# Design review: a nanobody against a Clostridium sigma factor

The target is a sigma-70 family RNA polymerase sigma factor from Clostridium, and the 94 residues used here may be just one domain of it. The site is mostly helical, with a hydrophobic patch bordered by acidic side chains and lysines. The binder is a 117-residue nanobody (VHH).

Target sequence: MKNYDKIQVLVTKSKSGEDTAFEELLKHFKPLIIIQARDIYANGYDLDDLIQIGAIALFKAILAYDATNENFSNYATAAIKNNLKNLTFFRMKS

Starting nanobody: QVQLVESGGGLVQAGGSLRLSCAASGISYRLYLMAWYRQDPGKQRALVARILLPTMAFYDDSVKGRFTISRDNAKNTVHLQMNSLKPEDTAVYYCNAEDLRTDRDYWGQGTQVTVSS

Predicted starting complex, target first:
């Protein structure tokens, strides 16, 4: 409950333009991004590149999020996973 | 209407520096991922640097430590400071804005960078 309420406040502040709120959300999700990045053995990417992709995915999720239908943490987790997979595969095939 | 106009390209000796500028109109920078790409003849455009927030910039490995991307939201400009230039940096450089809500891309006209030995 405490993390849920804190995350919702940070999402709202991030959508309104508070960059420090986004940085705090990124800090919260960074362990997930790192775990997902290590599961992807992407030739031609290093870990910093994959963290970048995950951070961009988080920012896109914040902008798109609609609180009426889904928990943000679940929504953002899916967005991060999908973007890491898709972008990694795109770069590997080029 | 989104418009991106690059400037600052030119001819420079190896080891020299250039500063590319991208003037943007019709965008709010918070909603756009700004980037610089390069294009070699007959090849696809390749990412050089990308910036989401003033404190959050990303670089291709070949330019790390030599190039710095920056953004000035008040002036709606993005810059690429290119130091320690090498002949292999010769290319047309494009400013790019990606709409983070729709994934739509916008491109400038490109600016030529030529690095002579």
């Amino acid at each position: 409950m405490k993390n849920y309420d804190k995350i919702q406040v940070l999402v709202t502040k991030s959508k309104s333009g508070e960059d420090t709120a986004f940085e705090e959300l990124l800090k919260h999700f960074k362990p997930l991004i790192i775990i997902q990045a290590r599961d992807i053995y992407a030739n031609g990417y290093d870990l910093d590149d994959l963290i970048q992709i995950g951070a961009i995915a988080l920012f896109k999720a914040i902008l798109a999020y609609d609180a009426t239908n889904e928990n943000f943490s679940n929504y953002a987790t899916a967005a991060i996973k999908n973007n890491l997979k898709n972008l990694t595969f795109f770069r590997m095939k080029s | 209407q989104v418009q991106l106009v690059e400037s600052g390209g030119g001819l420079v000796q190896a080891g020299g520096s250039l500063r590319l500028s991208c003037a943007a109109s019709g965008i709010s920078y918070r909603l756009y991922l700004m980037a610089w790409y390069r294009q070699d003849p007959g090849k696809q455009r390749a990412l050089v640097a990308r910036i989401l927030l003033p404190t959050m910039a990303f670089y291709d490995d070949s330019v790390k430590g030599r190039f710095t991307i920056s953004r000035d939201n008040a002036k709606n400009t993005v810059h690429l400071q290119m130091n320690s230039l090498k002949p292999e940096d010769t290319a047309v450089y494009y400013c790019n804005a990606e709409d983070l809500r729709t994934d739509r891309d916008y491109w400038g006209q490109g600016t030529q960078v030529t690095v002579s030995s």

Numbering is sequential along each chain and follows no antibody scheme. All structures and outcomes here are model predictions, and none comes from an experiment.

At the start, the nanobody's three binding loops, CDR1 to CDR3, cover the target's Phe22, Leu26, Ala55, Ile56, Phe59 and Leu63. Salt bridges form with the target's Asp19, Asp46 and Lys60. Each trial is made from, and compared with, the best design so far, called the baseline.

## Trial 1: P54S and L100R

The binder's Pro54, in CDR2, grazes the target's Asp19, while Leu100, in CDR3, rests against the target's Phe59 and Lys60. For the P54S and L100R variant, predicted binding strength shrinks, and the baseline stays. No reliable pose emerges. Arginine may be repelled by the target's Lys60, though losing proline could also loosen CDR2.

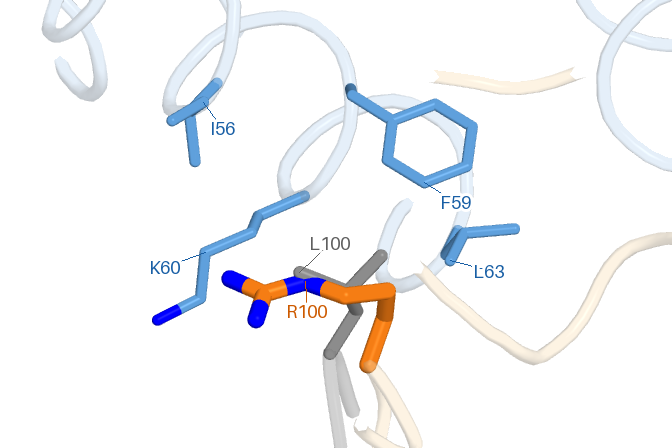
L100R beside the target's Ile56, Phe59, Lys60 and Leu63, with the old side chain gray, the new one orange and target residues blue. Dashes in these pictures mark polar contacts in a single prediction; only those that persist from model to model count as bonds in the text.

## Trial 2: R50Y and L53P

In CDR2, Arg50 contacts the target's Ile56, and Leu53 the target's Asp19 and Phe22. With R50Y and L53P, predicted affinity is about the same, so neither is kept. The pose shifts: Tyr50 meets the target's Ile56 and Phe90, Pro53 meets its Phe59, and the framework reaches its Met92 and Lys93. These gains may offset the lost leucine contacts.

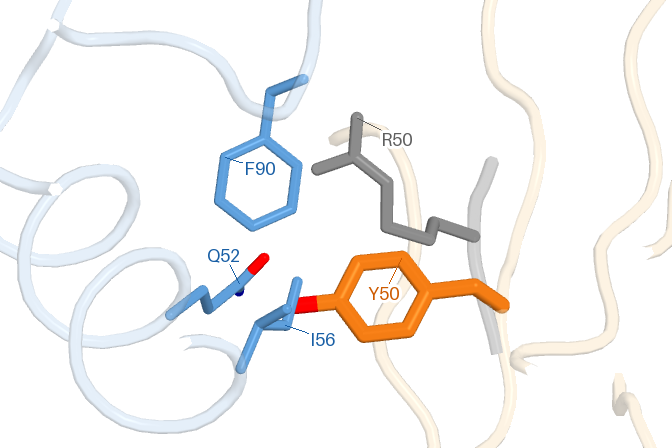
R50Y with the target's Gln52, Ile56 and Phe90.

## Trial 3: T55I

Thr55, in CDR2, only brushes the target's Glu23. Calculations indicate that T55I is roughly neutral toward complex formation, and the baseline stands. Isoleucine lies against that glutamate in a shifted pose, but a nonpolar group probably gains little beside a charged one.

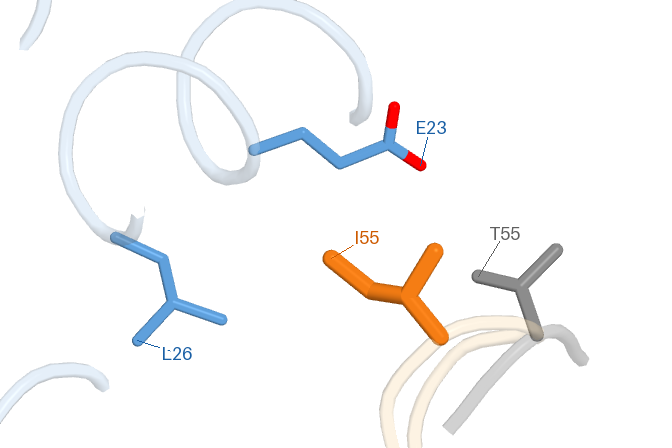
T55I with the target's Glu23 and Leu26.

## Trial 4: L33W and T55E

Leu33, in CDR1, sits against the target's Ile56, and Thr55 lies just within reach of the target's Glu23. Judged against the baseline, the L33W and T55E variant's predicted hold is far looser, and it is dropped. The model cannot place it with confidence. Tryptophan may crowd the interface and glutamate may repel the target's Glu23, but the two effects are not separated.

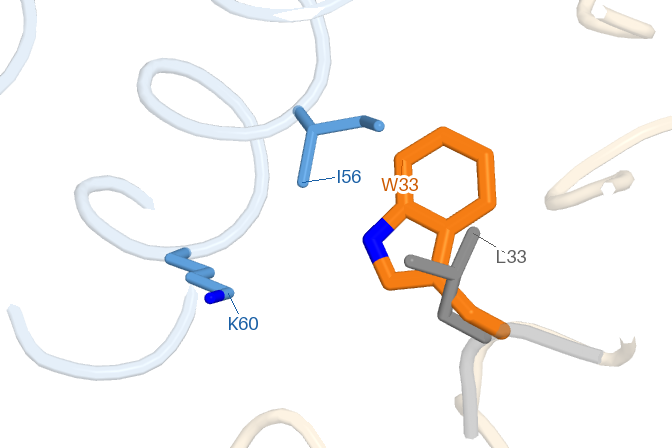
L33W, laid onto the earlier design's pose, with the target's Ile56 and Lys60.

## Trial 5: L52M and L53W

In CDR2, Leu52 touches the target's Phe22 and Phe59, and Leu53 touches its Asp19 and Phe22. The prediction marks L52M with L53W as probably a worse binder, so the baseline stays. There is no dependable pose to explain this, although the large indole ring may be hard to accommodate.

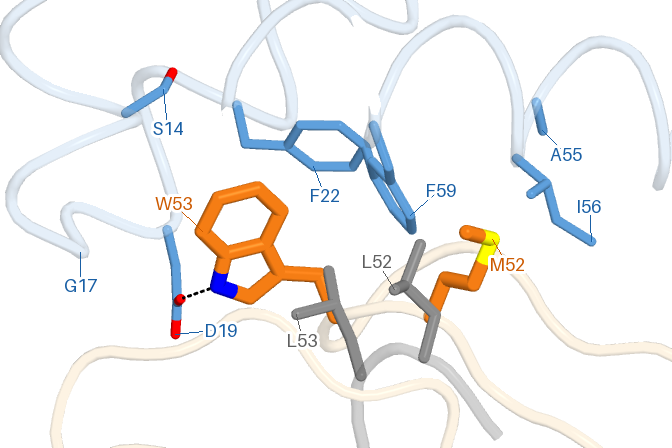
L52M and L53W amid target residues including Asp19, Phe22, Ile56 and Phe59.

## Trial 6: R101K

Arg101, in CDR3, leans on the target's Leu63. For the R101K variant, predicted binding strength persists, and the change is not adopted. Lysine makes the same contact, suggesting that either long, positively charged side chain serves here.

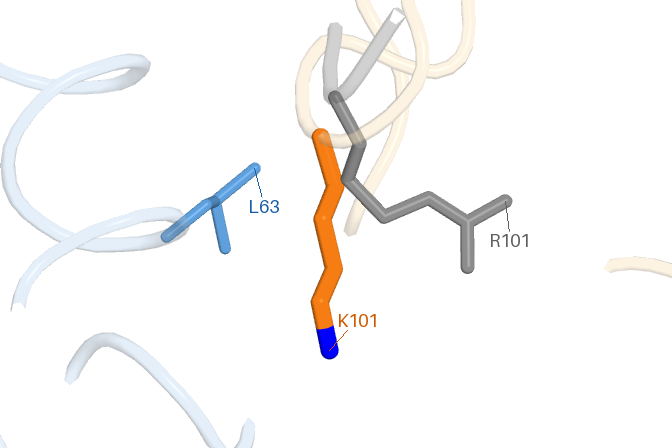
R101K with the target's Leu63.

## Trial 7: L53P and F58Y

The binder's Leu53 contacts the target's Asp19 and Phe22, while Phe58, further along CDR2, lies against the target's Gln52. With L53P and F58Y, predicted affinity falls below the baseline, and both are dropped. No trustworthy pose results. The added hydroxyl is a suspect, since L53P is tolerated in trial 2, but there R50Y and a different pose may be compensating for the proline.

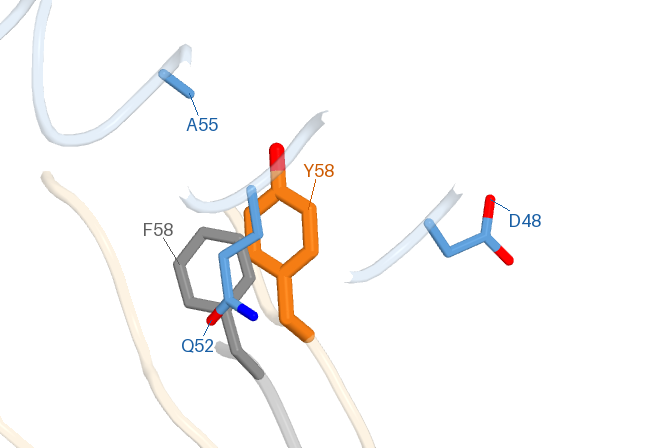
F58Y with the target's Asp48, Gln52 and Ala55.

## Trial 8: M56F

Met56, in CDR2, covers the target's Leu26 and Ala55. Calculations indicate that M56F makes little difference to complex formation, so methionine stays. Phenylalanine covers the same residues, and this spot appears to accept either a flexible or an aromatic hydrophobic group.

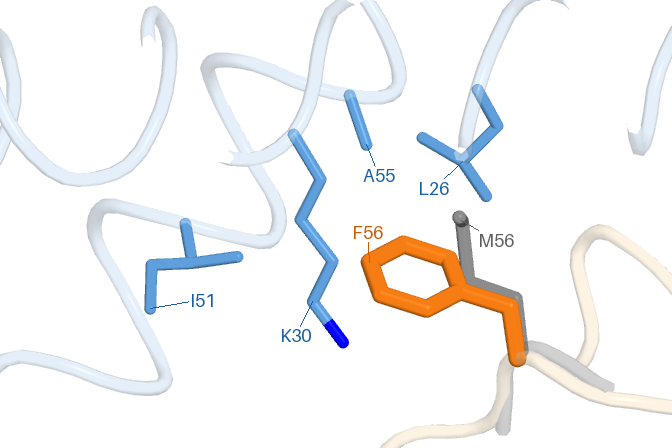
M56F, with the old binder laid onto the new pose, beside the target's Leu26, Lys30, Ile51 and Ala55.

## Trial 9: R30H

Arg30, in CDR1, touches the target's Gly17 and forms a salt bridge with its Asp19. Against the baseline, the R30H variant's predicted hold is firmer, and it becomes the new baseline.

His30 hydrogen-bonds to the backbone of the target's Lys15 and nestles against its Ser16 and Gly17. The pose shifts, so that the binder's Arg71 takes over the salt bridge and its Leu52 leaves the target's Phe22. A compact polar ring probably suits this turn in the target, and the charge pairing is replaced at the same time.

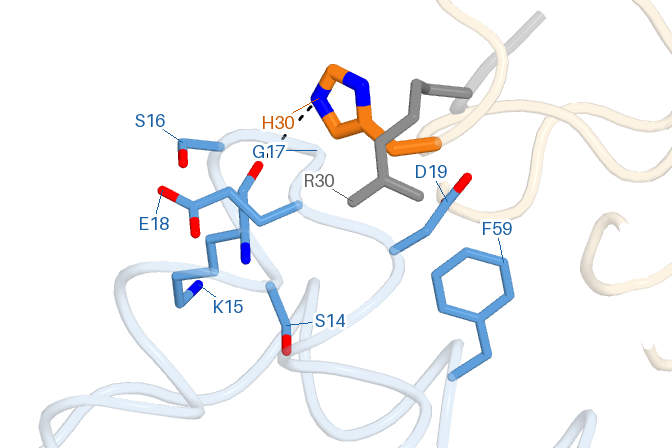
R30H with the target's Ser14 through Asp19 and Phe59.

## Trial 10: L52F, L53S and L100M

The binder's Leu52 now contacts the target's Ala55 and Ile56. Its Leu53 meets the target's Asp19, Phe22 and Glu23, and its Leu100 the target's Phe59, Lys60 and Leu63. Together, L52F, L53S and L100M probably make a better binder by the model's estimate, and all three enter the baseline.

Phe52 keeps the same partners, Ser53 retains only the target's Glu23, and Met100 spans the target's Ile56, Phe59 and Lys60. The binder's Thr55 also settles against that glutamate, although its Asp61 nears the target's like-charged Asp48. Serine may suit the acidic rim and flexible methionine the hydrophobic patch, but this trial isolates neither.

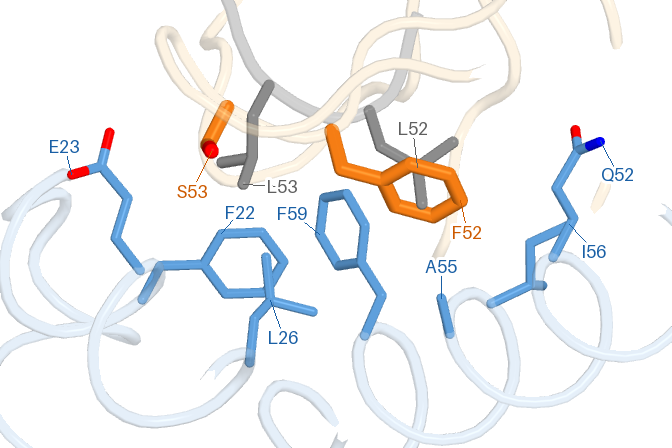
L52F and L53S amid target residues including Phe22, Glu23, Ala55 and Ile56.

## Trial 11: H30R and M100L

H30R and M100L restore two starting residues. In the baseline, His30 touches the target's Gly17, and Met100 its Ile56, Phe59 and Lys60. For this variant, predicted binding strength shrinks sharply, and the baseline stands.

Arg30 touches the same glycine without regaining its salt bridge, and Leu100 trades the target's Ile56 for Leu63. New CDR2 contacts with the target's Gln52 and Glu23 apparently do not compensate. The result suggests that His30, Met100 or both matter in this background.

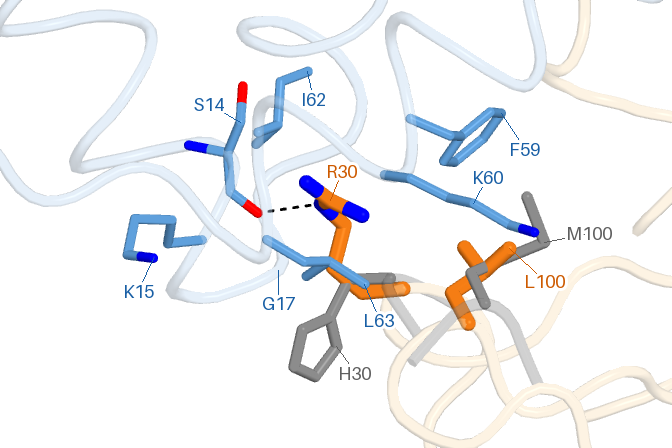
H30R and M100L amid target residues including Lys15, Gly17, Phe59, Lys60 and Leu63.

## Trial 12: R50F

The binder's Arg50 now hydrogen-bonds to the target's Gln52. With R50F, predicted affinity is greatly diminished, so arginine stays. Phe50 rests on the target's Ile56, and the pose shifts to bring the framework against the target's Phe90 and Lys93. The binder's Leu33 loses the target's Phe59, and its Thr55 loses the target's Glu23.

Phenylalanine cannot supply the hydrogen bond, which may help orient this baseline. Tyrosine is tolerated here in trial 2, but alongside L53P and in a design without that bond to lose.

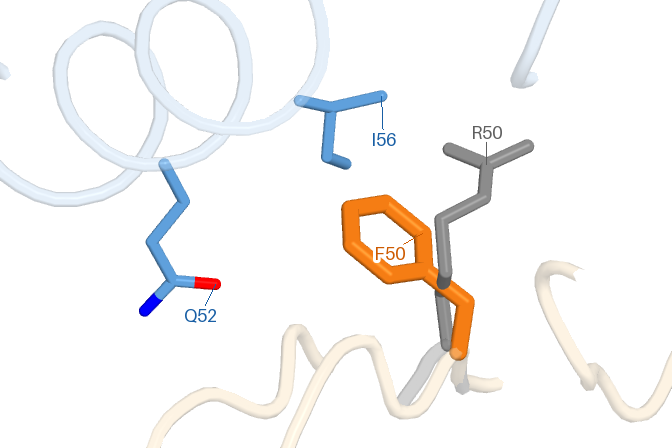
R50F, with the old binder laid onto the new pose, beside the target's Gln52 and Ile56.

## Trial 13: F52V and P54R

The binder's Phe52 lies on the target's Ala55 and Ile56, and its Pro54 against the target's Asp19. Calculations indicate that F52V with P54R favors complex formation, and both join the baseline.

Val52 contacts the target's Phe22 and Leu26, while Arg54 makes a salt bridge with the target's Asp19 and a backbone hydrogen bond to its Glu23. The binder's His30 regains its bond to the target's Lys15, and its Arg50 lies along the target's Gln52 and Ile56, though its Met100 leaves that isoleucine. The binder's Asp61 is also no longer near the target's Asp48. Placing a positive charge at the acidic rim is a plausible cause, but the smaller valine may also help the loop settle.

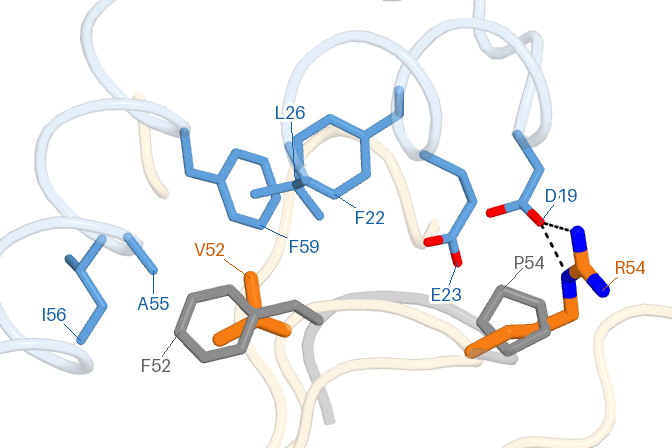
F52V and P54R amid target residues including Asp19, Phe22, Glu23 and Leu26.

## Trial 14: L31I

Leu31, in CDR1, rests on the target's Leu63. Against the baseline, the L31I variant's predicted hold is neither firmer nor looser, and leucine stays. Isoleucine only skims the target's Phe59 and Leu63, and the binder's Glu98 loses its salt bridge to the target's Lys60. These contacts seem to have some slack.

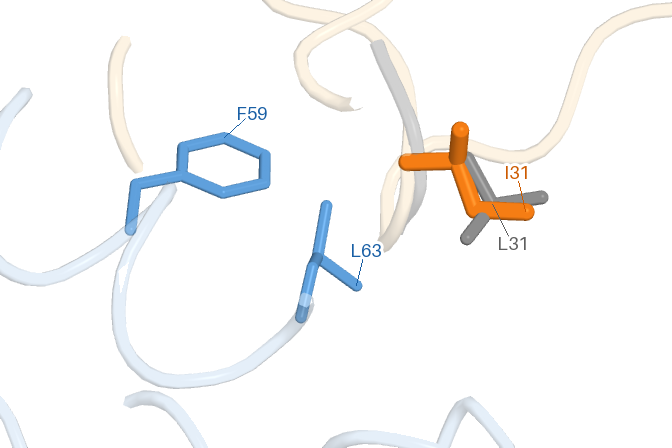
L31I with the target's Phe59 and Leu63.

## Trial 15: M100W

The binder's Met100 lies across the target's Phe59, Lys60 and Leu63. The prediction marks M100W as probably a much worse binder, and it is dropped. Trp100 sits instead on the target's Leu63 and Ala64, while the binder's Val52 exchanges the target's Leu26 for Ala55 and Phe59. The rigid ring is likely too large for the space that methionine occupies.

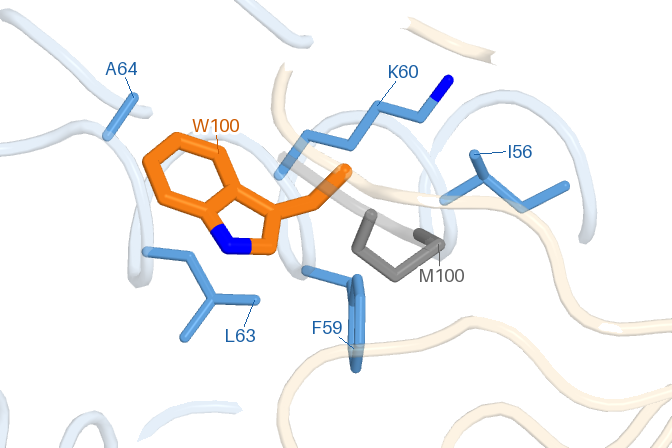
M100W with the target's Ile56, Phe59, Lys60, Leu63 and Ala64.

## Trial 16: S53D and R54H

The binder's Ser53 and Arg54 both hydrogen-bond to the target's Glu23. The serine also touches the target's Phe22, and the arginine pairs with its Asp19. For the S53D and R54H variant, predicted binding strength shrinks greatly, and the baseline stays.

Asp53 lies against the target's Phe22, Glu23 and Leu26. His54 bonds to that glutamate, but the salt bridge is gone, as are the hydrogen bonds from the binder's His30 and Thr55. Adding an acid while removing a positive charge probably clashes with this acidic rim.

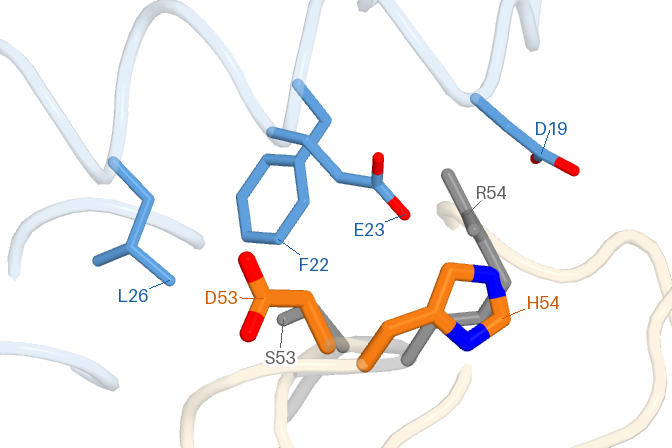
S53D and R54H with the target's Asp19, Phe22, Glu23 and Leu26.

## Trial 17: Y29M and Y32I

Tyr29 and Tyr32, in CDR1, make only glancing contact with the target's Phe59. With Y29M and Y32I, predicted affinity is diminished, and both are dropped. Met29 has no lasting target contact, and Ile32 remains marginal. The binder's His30, Leu31 and Arg54 lose their respective links to the target's Lys15, Leu63 and Asp19. One or both tyrosines may therefore act indirectly, by supporting the shape of the loops.

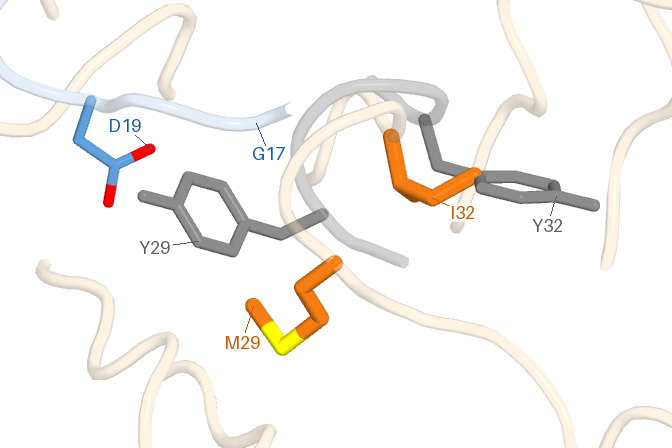
Y29M and Y32I with the target's Gly17 and Asp19.

## Trial 18: S53T, M100I and D103Y

The binder's Ser53 engages the target's Phe22 and Glu23. In CDR3, Met100 covers the target's Phe59, Lys60 and Leu63, and Asp103 forms a salt bridge with that lysine. Calculations indicate that S53T, M100I and D103Y together strongly disfavor complex formation, so none is kept. The pose is too uncertain to show why. Tyrosine cannot form the salt bridge, and the two beta-branched replacements may fit poorly.

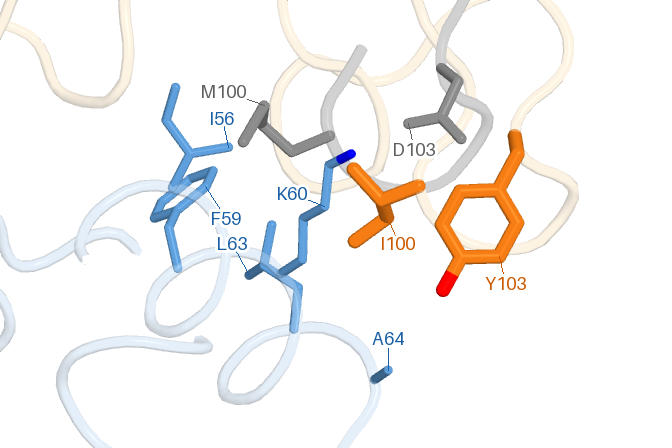
M100I and D103Y with the target's Ile56, Phe59, Lys60, Leu63 and Ala64.

## Trial 19: Y29F, F58Y and M100E

The binder's Tyr29 grazes the target's Phe59, its Phe58 contacts the target's Ile51 and Gln52, and its Met100 covers the target's Phe59, Lys60 and Leu63. With Y29F, F58Y and M100E, the predicted hold is far looser than that of the baseline, which stands.

Phe29 makes no stable contact, and Tyr58 exchanges the target's Ile51 for Asp48. Glu100 keeps the target's Phe59 and gains a salt bridge to its Lys60, but the binder's Asp103 loses its own. Neither position 100 nor Leu31 now reaches the target's Leu63. The variant may simply swap one salt bridge for another while giving up hydrophobic contact, though no single change can be blamed.

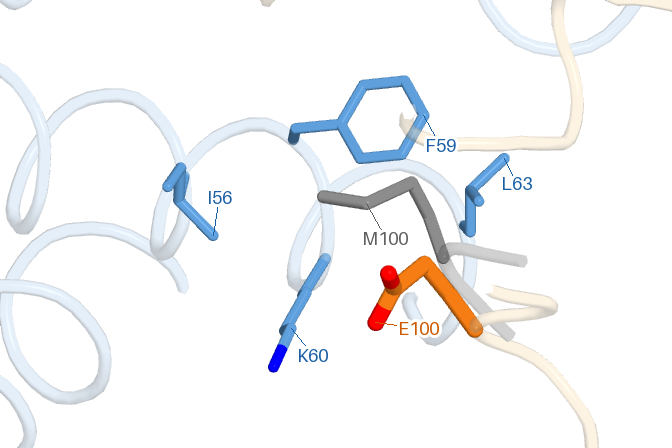
M100E with the target's Ile56, Phe59, Lys60 and Leu63.

## The resulting design

The best design is the baseline from trial 13, which differs from the start by R30H, L52V, L53S, P54R and L100M. It is predicted to bind far better than the starting nanobody, and its interface is modelled with confidence.

Final nanobody: QVQLVESGGGLVQAGGSLRLSCAASGISYHLYLMAWYRQDPGKQRALVARIVSRTMAFYDDSVKGRFTISRDNAKNTVHLQMNSLKPEDTAVYYCNAEDMRTDRDYWGQGTQVTVSS

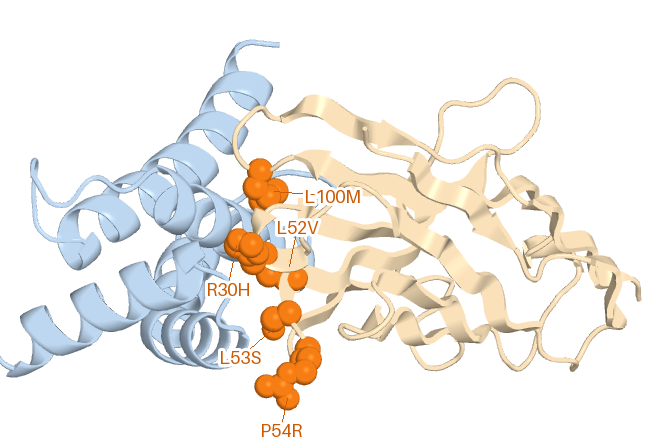
The whole final complex, with the target pale blue, the binder pale orange and side chains that differ from the start as orange spheres.

## What this target wants from a binder

The predictions favor moderately sized nonpolar side chains over the hydrophobic patch. The binder's Leu31, Leu33 and Met100 cover the target's Ile56, Phe59 and Leu63, while its Val52 and Met56 cover the target's Phe22 and Leu26. Phe58 extends this surface to the target's Ile51.

Around the patch, they favor matched polar groups. His30 bonds to the target's Lys15 backbone and Arg50 to the target's Gln52. Small hydroxyl side chains at binder positions 53 and 55 flank Arg54, facing the target's Asp19 and Glu23. The binder's Glu98 and Asp103 pair with the target's Lys60, and its Lys64 with the target's Asp48. The binder's Asp61 remains near the target's Asp46, a possible repulsion that no trial addresses.

The predictions argue most directly against tryptophan at binder position 100 and phenylalanine at 50. With less certainty, because the changes come in groups, they disfavor acids at 53, 55 and 100, arginine at 100, tryptophan at 33 or 53, tyrosine at 58 or 103, and replacing both CDR1 tyrosines.